# Nanobody variants against the DUF5776 domain-containing protein from Intestinibacter

Target, DUF5776 domain-containing protein: MASKTEYLRIISDSVNIHSSADFNSSSVVGKVKKGDVFTIAQKIERTGTDMYKLKSGVYITASTKYVEVFER

Starting nanobody, numbered sequentially from its first residue: QVQLAETGGGLVQPGGARTLSCAASESISSMLFTGWYRQAPGKPRELVAEISSVGRPTYGDSLKGRFTISRDNAANTVNLQMNNLAPEDTALYYCNAKVLRPEGLYDYWGQGTQVTVSS

Here is the predicted structure of the unmutated complex.
Amino acid sequence: MASKTEYLRIISDSVNIHSSADFNSSSVVGKVKKGDVFTIAQKIERTGTDMYKLKSGVYITASTKYVEVFER
Amino acid sequence: QVQLAETGGGLVQPGGARTLSCAASESISSMLFTGWYRQAPGKPRELVAEISSVGRPTYGDSLKGRFTISRDNAANTVNLQMNNLAPEDTALYYCNAKVLRPEGLYDYWGQGTQVTVSS
Repeated sequence: MASKTEYLRIISDSVNIHSSADFNSSSVVGKVKKGDVFTIAQKIERTGTDMYKLKSGVYITASTKYVEVFER
Repeated sequence: QVQLAETGGGLVQPGGARTLSCAASESISSMLFTGWYRQAPGKPRELVAEISSVGRPTYGDSLKGRFTISRDNAANTVNLQMNNLAPEDTALYYCNAKVLRPEGLYDYWGQGTQVTVSS
């Protein structure tokens, strides 16, 4: 088994999607909702809450209050 | 599966104005970005303007404030108002939608509408 792909599932009602790896309101480009699943491309470590870069190129919170990570 | 249909192209005199409209087969409010690109002969396709699902526009660098993008949710259209047109604006203008999917951000394109600014 050479590698595993990581995914996240949205577990809160709504979560912002960002165009850059920050939580500024100016970077918000959309929202995703509970039950949505996305492929993780990269974890972005930050001084505060970390983020995930999705395979689509957009960014989302890594807080486990809002997302749960799983592998396949 | 998303279909985009452009209207409003044609011949225009320098200094003139024109509005392009793009009708979508699915709700534009569910698309992460919708907008317009253009391609002039011998040049790469470039962003003209796009608007995010939250309504925030972004404009290409070469437009000098002459173009305005808007969306009309009732008509389900994304519109490009072009003012003070010049010969360098002559291009094929494409409607574009970017849809967020689990595996990526997927682009959909219209057939394009020609805008020709006579010199």

All structures and all changes in binding described here are computed predictions, not laboratory measurements.

## Leucine 32 to phenylalanine, phenylalanine 33 to methionine

Both mutations are in CDR1 of the nanobody, where Leu32 and Phe33 each rest against the target's Val29. The variant swaps one apolar side chain for another at both positions.

Predicted binding is far weaker. A variant replaces the parent only when its prediction is stronger, so the starting design remains the parent. The model does not settle on a placement for Phe32 or Met33, and since both are still apolar, the contacts leave the drop unexplained.

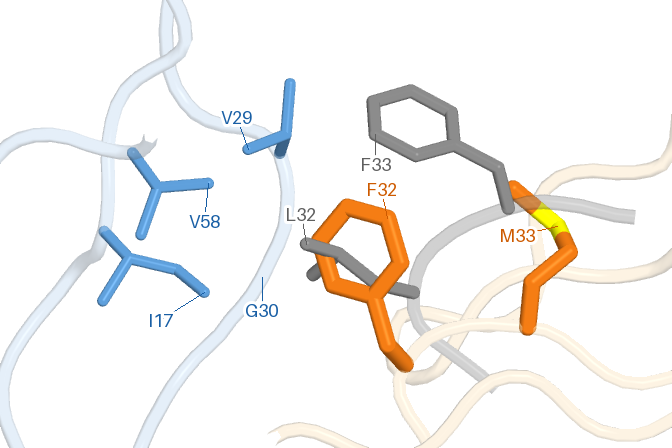
Leucine 32 to phenylalanine and phenylalanine 33 to methionine, with old side chains in gray, new ones in orange, and the target's Ile17, Val29, Gly30 and Val58 in blue. Dashes in these pictures mark polar contacts in a single prediction; a bond that most other predictions lack is treated as absent in the text.

## Leucine 32 to asparagine, leucine 100 to threonine

Leu32 touches the target's Val29 from CDR1, while Leu100, in CDR3, packs against the target's Ile17 and Phe38. Both leucines give way to smaller, polar residues.

The variant comes out far behind in the prediction, and the parent is kept. Neither new side chain has a reliable modelled position. A likely reason is polarity: asparagine and threonine are poorer partners than leucine for valine, isoleucine and phenylalanine.

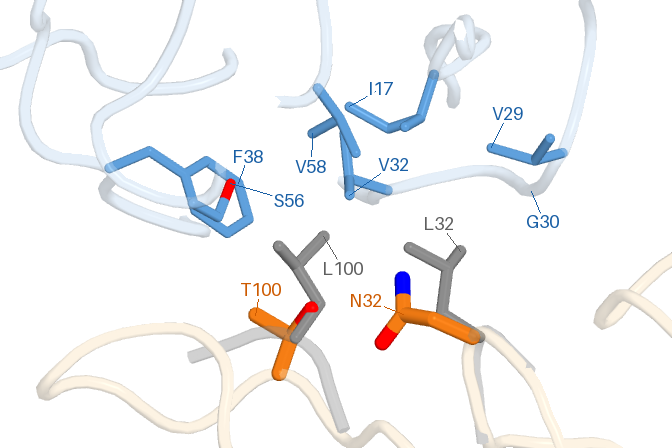
Leucine 32 to asparagine and leucine 100 to threonine, laid onto the parent's pose near the target's Ile17, Val29, Phe38 and Val58.

## Proline 102 to glycine, leucine 105 to valine

These mutations are both in CDR3. Pro102 hydrogen-bonds through its backbone to the target's Thr39, and Leu105 lies against the target's Ser56.

Computed binding goes down by a large margin, so the parent does not change. The new contacts cannot be read with confidence. Both replacements are smaller than the originals, and lost contact surface may contribute, though the pair cannot be separated.

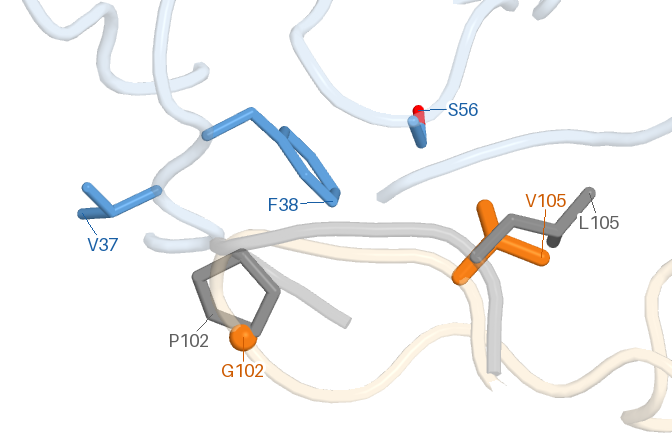
Proline 102 to glycine and leucine 105 to valine, laid onto the parent's pose beside the target's Val37, Phe38 and Ser56.

## Leucine 32 to tyrosine, proline 102 to arginine

In the parent, Leu32 touches the target's Val29, and Pro102 holds the target's Thr39 through backbone hydrogen bonds. The variant puts larger side chains at both positions, one aromatic and one positively charged.

Predicted binding is much weaker, and the parent stands. Yet Tyr32 reaches the target's Ile17, Val29 and Val58, and Arg102 adds Tyr7, Val37 and Phe38 while keeping the hydrogen bonds to Thr39. Elsewhere, Phe33 and Ser52 of the nanobody lose Val29, and Val54 loses Val28. Those losses may outweigh the gains; the two mutations cannot be judged apart.

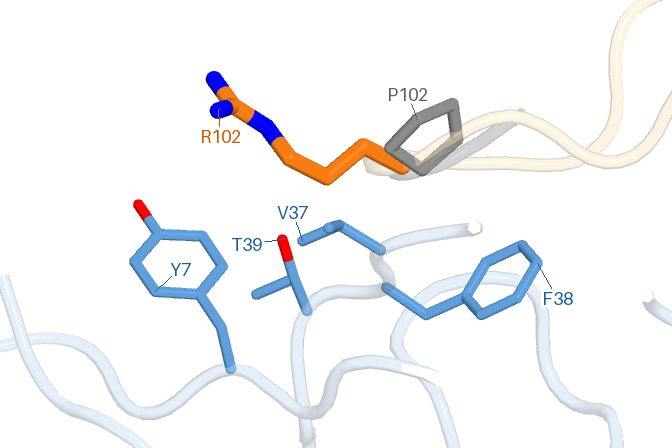
Proline 102 to arginine, shown with the target's Tyr7, Val37, Phe38 and Thr39.

## Serine 53 to isoleucine, arginine 56 to phenylalanine

Both positions are in CDR2. Ser53 hydrogen-bonds to the backbone of the target's Val29. The side chain of Arg56 does the same with the backbone of Ser26 and Val28, and also packs against Ser26. Isoleucine and phenylalanine are both apolar.

This variant falls far behind the parent in the prediction and is not carried forward. The model gives no dependable contacts for either new residue. Neither side chain can form hydrogen bonds, which probably costs the links to the target's backbone.

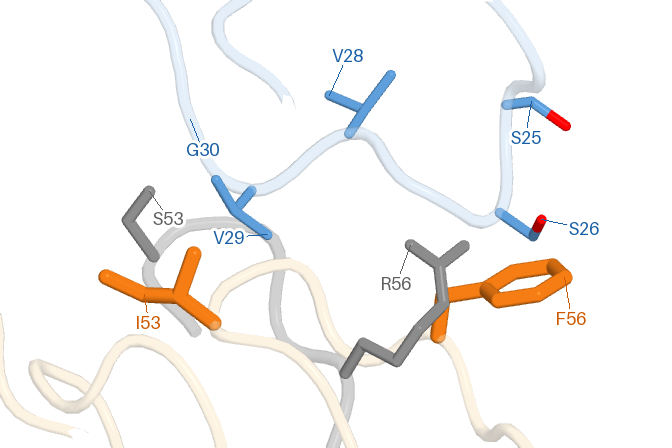
Serine 53 to isoleucine and arginine 56 to phenylalanine, facing the target's Ser25, Ser26, Val28, Val29 and Gly30.

## Leucine 100 to phenylalanine, leucine 105 to methionine

Leu100 sits in CDR3 against the target's Ile17 and Phe38, and Leu105 touches the target's Ser56. The new residues stay apolar but differ in shape, and phenylalanine adds an aromatic ring.

Computed binding drops sharply; the parent remains in place. No clear placement emerges for Phe100 or Met105. Phenylalanine is bulkier than leucine and may fit less well, but the contacts do not show this directly.

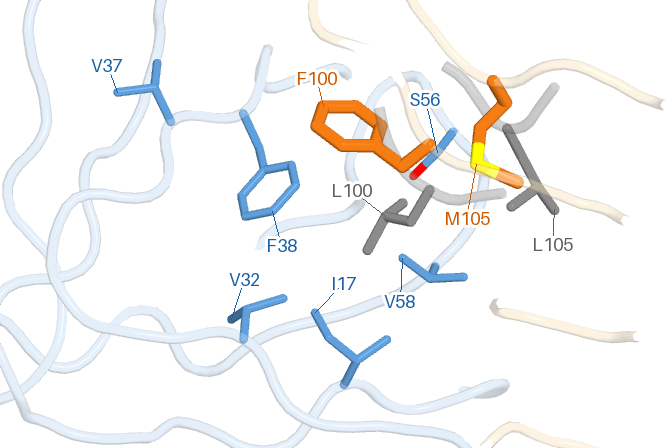
Leucine 100 to phenylalanine and leucine 105 to methionine, laid onto the parent's pose near the target's Ile17, Phe38, Ser56 and Val58.

## Leucine 32 to tyrosine, arginine 56 to asparagine

Tyrosine returns at position 32, where the parent's leucine meets the target's Val29. This time it comes with a change to Arg56, which hydrogen-bonds to the backbone of the target's Ser26 and Val28.

Again predicted binding is far weaker, and the parent is retained. The modelled contacts of both new residues are too uncertain to interpret. Asparagine is polar but shorter than arginine and uncharged, so it may not replace arginine's reach.

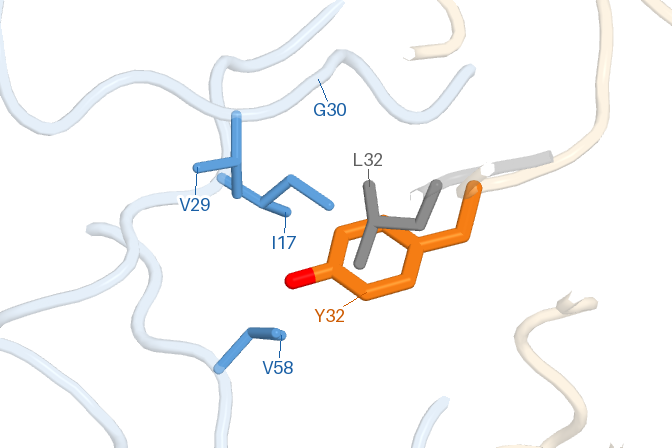
Leucine 32 to tyrosine, beside the target's Ile17, Val29, Gly30 and Val58.

## Arginine 56 to threonine, leucine 100 to tyrosine

Here a CDR2 mutation meets a CDR3 mutation. Arg56 bonds to the backbone of the target's Ser26 and Val28; Leu100 packs against the target's Ile17 and Phe38.

The prediction puts this variant well behind, leaving the parent as it was. Neither Thr56 nor Tyr100 is placed with confidence. Threonine lacks arginine's length and charge, a plausible part of the loss, although the tyrosine may contribute too.

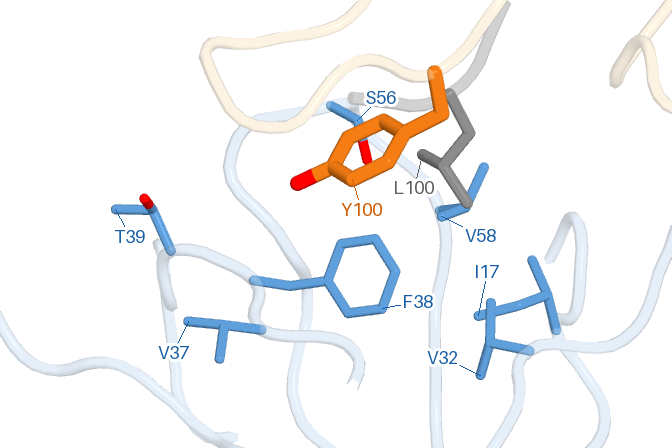
Leucine 100 to tyrosine, laid onto the parent's pose among the target's Ile17, Val37, Phe38 and Val58.

## Leucine 32 to valine, arginine 56 to valine

Leu32 becomes a slightly smaller apolar residue at its contact with the target's Val29. Arg56, bound to the backbone of the target's Ser26 and Val28, becomes the same apolar residue.

Computed binding falls a long way, and neither mutation is kept. The model leaves both valines without a trustworthy position. At position 56, valine has neither the charge nor the hydrogen-bonding groups of arginine, which likely hurts.

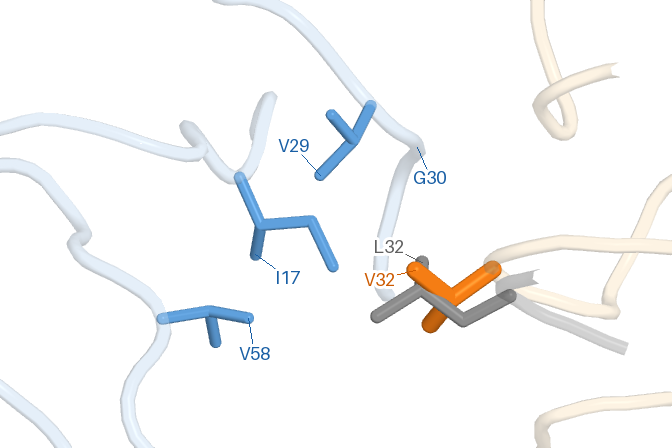
Leucine 32 to valine, near the target's Ile17, Val29, Gly30 and Val58.

## Valine 54 to leucine, glycine 104 to tyrosine

Val54, in CDR2, packs against the target's Val28 and Val29. Gly104, in CDR3, only grazes the target's Lys55 and Ser56. Both mutations add bulk.

The variant comes out far behind, so the parent holds. Leu54 keeps both valines and adds the target's Gly30 and Lys31, while Tyr104 makes only slight contact with Ser56. The nanobody's Glu103 gains Thr39, but its Leu105 loses Ser56. These modest shifts do not account for so large a drop.

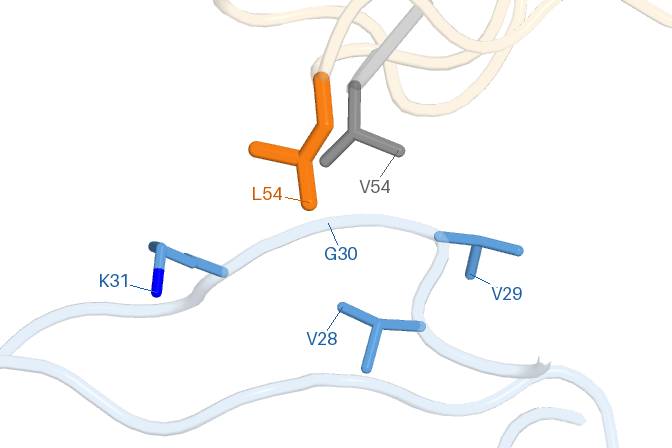
Valine 54 to leucine, against the target's Val28, Val29, Gly30 and Lys31.

## Leucine 32 to glycine, leucine 100 to phenylalanine

Leu32, which touches the target's Val29, is cut back to a residue with no side chain. Phenylalanine comes back at position 100, in place of the leucine that packs against the target's Ile17 and Phe38.

Predicted binding is again much weaker, and the parent carries on unchanged. No firm contacts are modelled for either residue. Glycine offers no apolar side chain to cover Val29, which may explain part of the result.

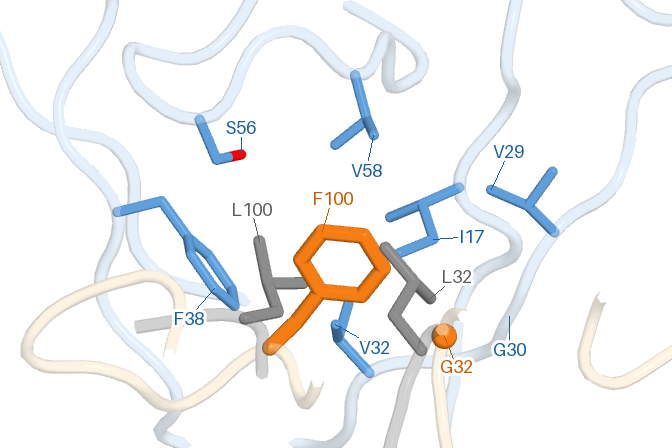
Leucine 32 to glycine and leucine 100 to phenylalanine, with the target's Ile17, Val29, Phe38 and Val58.

## Serine 53 to tyrosine, leucine 100 to valine

Ser53 hydrogen-bonds to the backbone of the target's Val29, and Leu100 packs on the target's Ile17 and Phe38. The first position gains a large aromatic side chain; the second loses a little length.

Computed binding goes down steeply. The parent keeps its place, and the new residues' contacts are unresolved. Valine is shorter than leucine and may cover less of the apolar surface, but tyrosine 53 could be equally responsible.

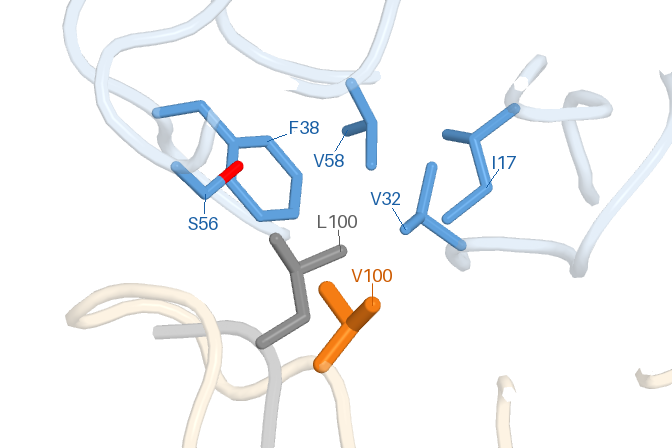
Leucine 100 to valine, near the target's Ile17, Val32, Phe38 and Val58.

## Arginine 56 to tyrosine, leucine 105 to tyrosine

Two tyrosines enter together. One replaces Arg56, which holds the backbone of the target's Ser26 and Val28, and the other replaces Leu105, which lies on the target's Ser56.

The variant is far behind the parent in the prediction and goes no further. Neither tyrosine has a pose worth reading in detail. Tyrosine can hydrogen-bond but lacks arginine's positive charge, a possible reason for the loss at position 56.

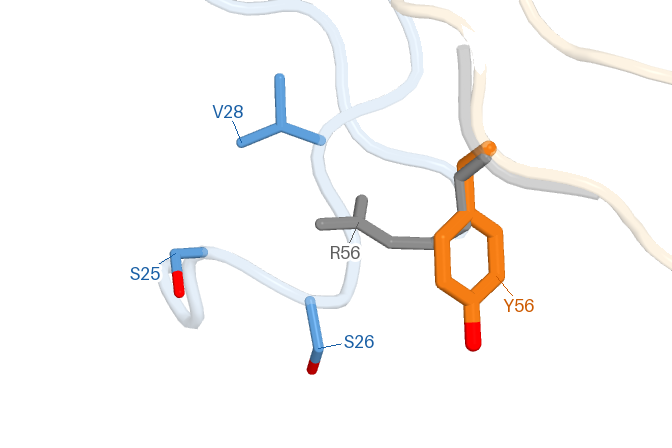
Arginine 56 to tyrosine, laid onto the parent's pose beside the target's Ser25, Ser26 and Val28.

## Glutamate 103 to glutamine, leucine 105 to isoleucine

In CDR3, Glu103 lies close to the target's Thr39 and Lys55 with little contact, and Leu105 rests on the target's Ser56. The first mutation removes a negative charge; the second changes only the shape of an apolar side chain.

Predicted binding is far weaker, and the parent is unchanged. Gln103 does form hydrogen bonds to Thr39 and Lys55, Ile105 still touches Ser56, and Leu100 gains the target's Val58. However, Ser52 and Val54 in CDR2 lose their contacts with the target's valines. Losing the negative charge near positively charged Lys55 may also count against the variant.

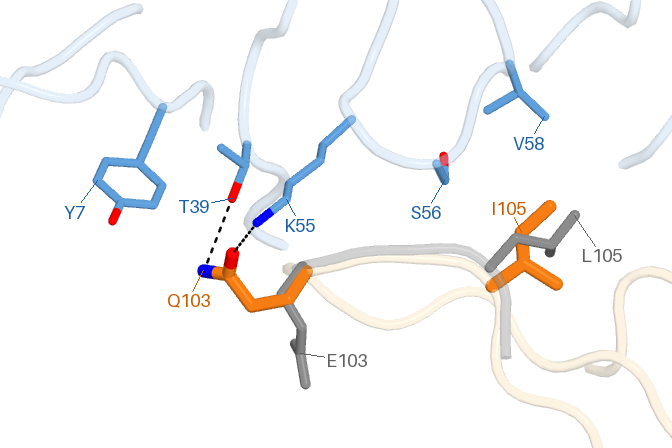
Glutamate 103 to glutamine and leucine 105 to isoleucine, near the target's Thr39, Lys55, Ser56 and Val58.

## Serine 53 to tyrosine, valine 54 to serine

These neighbors in CDR2 both face the target's Val29: Ser53 through a hydrogen bond to its backbone, Val54 by packing on it and on Val28.

Computed binding is much lower, and the parent stays. The model finds no settled arrangement for either new side chain. Serine is smaller and more polar than valine, so it probably suits the target's two valines less well, though tyrosine 53 changes at the same time.

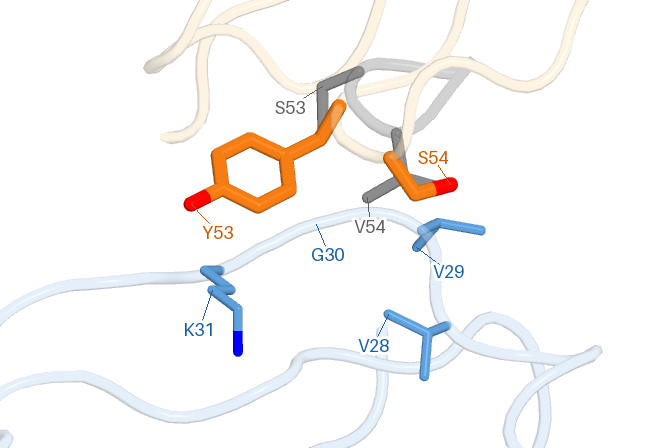
Serine 53 to tyrosine and valine 54 to serine, facing the target's Val28, Val29, Gly30 and Lys31.

## Serine 53 to glutamine, arginine 101 to threonine

Ser53 again starts from its hydrogen bond to the backbone of the target's Val29. Arg101, in CDR3, makes only marginal contact with the target's Phe38. The variant brings in a longer polar side chain at 53 and a smaller, uncharged one at 101.

Predicted binding is stronger, and this variant becomes the new parent with both mutations. Gln53 pairs backbone to backbone with Val29, packs on Gly30, and uses its side chain to hydrogen-bond to the backbone of Lys31. Arg56 also gains a hydrogen bond to the backbone of the target's Ser25. Thr101 still makes only marginal contact with Phe38. Glutamine's length and polarity plausibly help, but the two mutations are not tested apart.

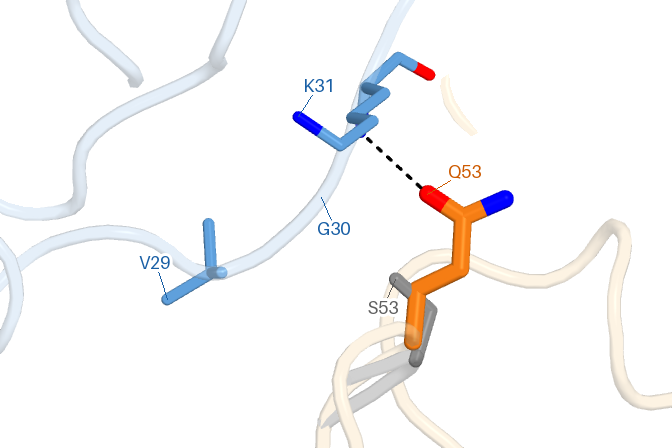
Serine 53 to glutamine, with the target's Val29, Gly30 and Lys31.

## Leucine 32 to serine, arginine 56 to tyrosine

Starting from the new parent, this variant changes Leu32, which packs on the target's Val29, and Arg56, which now hydrogen-bonds to the backbone of the target's Ser25 and Ser26.

The prediction places it far behind, so the parent with Gln53 and Thr101 is kept. Contacts for Ser32 and Tyr56 remain undefined. The variant gives up an apolar side chain at one position and a positive charge at the other, and either loss could matter.

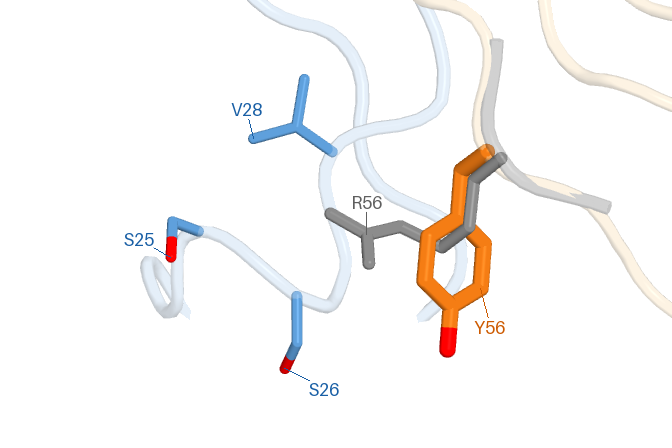
Arginine 56 to tyrosine, near the target's Ser25, Ser26 and Val28.

## Serine 52 to alanine, glycine 104 to alanine

Ser52, in CDR2, packs on the target's Val29, and Gly104, in CDR3, just reaches the target's Ser56. Both become alanine, which removes a hydroxyl at 52 and adds a methyl group at 104.

This variant comes out ahead in the prediction and becomes the parent, keeping Gln53 and Thr101. Ala52 still packs on Val29, Ala104 still only brushes Ser56, and Leu100 gains the target's Val58. Pro102 loses contact with Val37 and one hydrogen bond to Thr39. An apolar alanine may suit Val29 better than serine does, but the mutations arrive together and the credit stays shared.

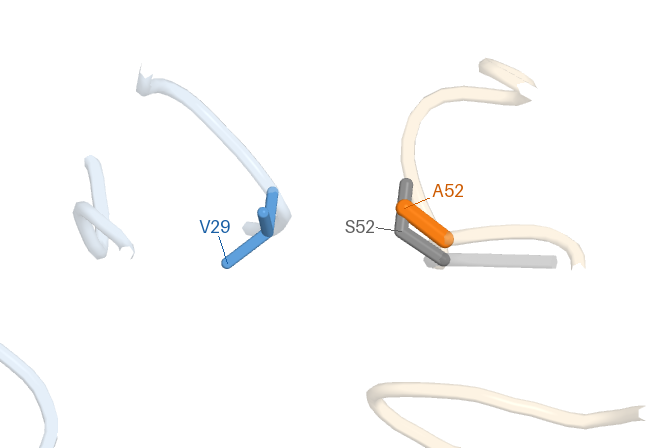
Serine 52 to alanine, against the target's Val29.

## The final design

The best design overall is this last parent, with alanine 52, glutamine 53, threonine 101 and alanine 104. Its predicted binding is far stronger than that of the starting nanobody, and its interface is modelled with confidence.

Final nanobody: QVQLAETGGGLVQPGGARTLSCAASESISSMLFTGWYRQAPGKPRELVAEIAQVGRPTYGDSLKGRFTISRDNAANTVNLQMNNLAPEDTALYYCNAKVLTPEALYDYWGQGTQVTVSS

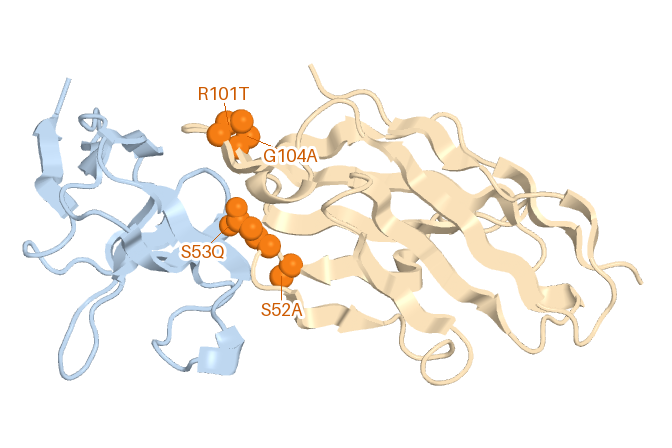
The whole final complex, with the target in pale blue, the nanobody in pale orange, and the side chains that differ from the start as orange spheres.

## What this target wants from a binder

The predictions favor an apolar surface centered on the target's Val29. In the final model, Leu32, Phe33, Ala52 and Val54 of the nanobody all pack there, and Leu32 also reaches Ile17. Leucine is the safest choice at 32: every replacement tried, whether larger, smaller or polar, comes with a large predicted loss, though always alongside a second mutation. Valine 54 also looks worth keeping, with the same doubt.

In CDR3, Leu100 covers the target's Ile17, Phe38 and Val58. Smaller, polar and aromatic replacements all fall well behind in paired variants, so a medium-sized apolar side chain seems to fit best. Leu105 is also best left alone on present evidence, although its contacts explain little.

Polar chemistry is favored at the edges. Arg56 holds the backbone of the target's Ser25, Ser26 and Val28, and none of the uncharged residues tried there keeps up with it. Position 53 appears to want a side chain that is polar and long, as glutamine is; isoleucine and tyrosine both appear in much weaker variants. In the final model, Glu103 forms a salt bridge with the target's Lys55, which favors keeping a negative charge there.

Pro102 is worth preserving for its backbone hydrogen bond to the target's Thr39. Small residues are favored at 52 and 104, where alanine is part of the final gain, while tyrosine at 104 appears in a much weaker variant. What to avoid, then, is losing the charge at 56, putting polar groups against the valines, or trusting added contacts alone: several variants gain contacts and still come out far behind. Because every variant changes two positions, testing these mutations one at a time would sharpen each of these lessons.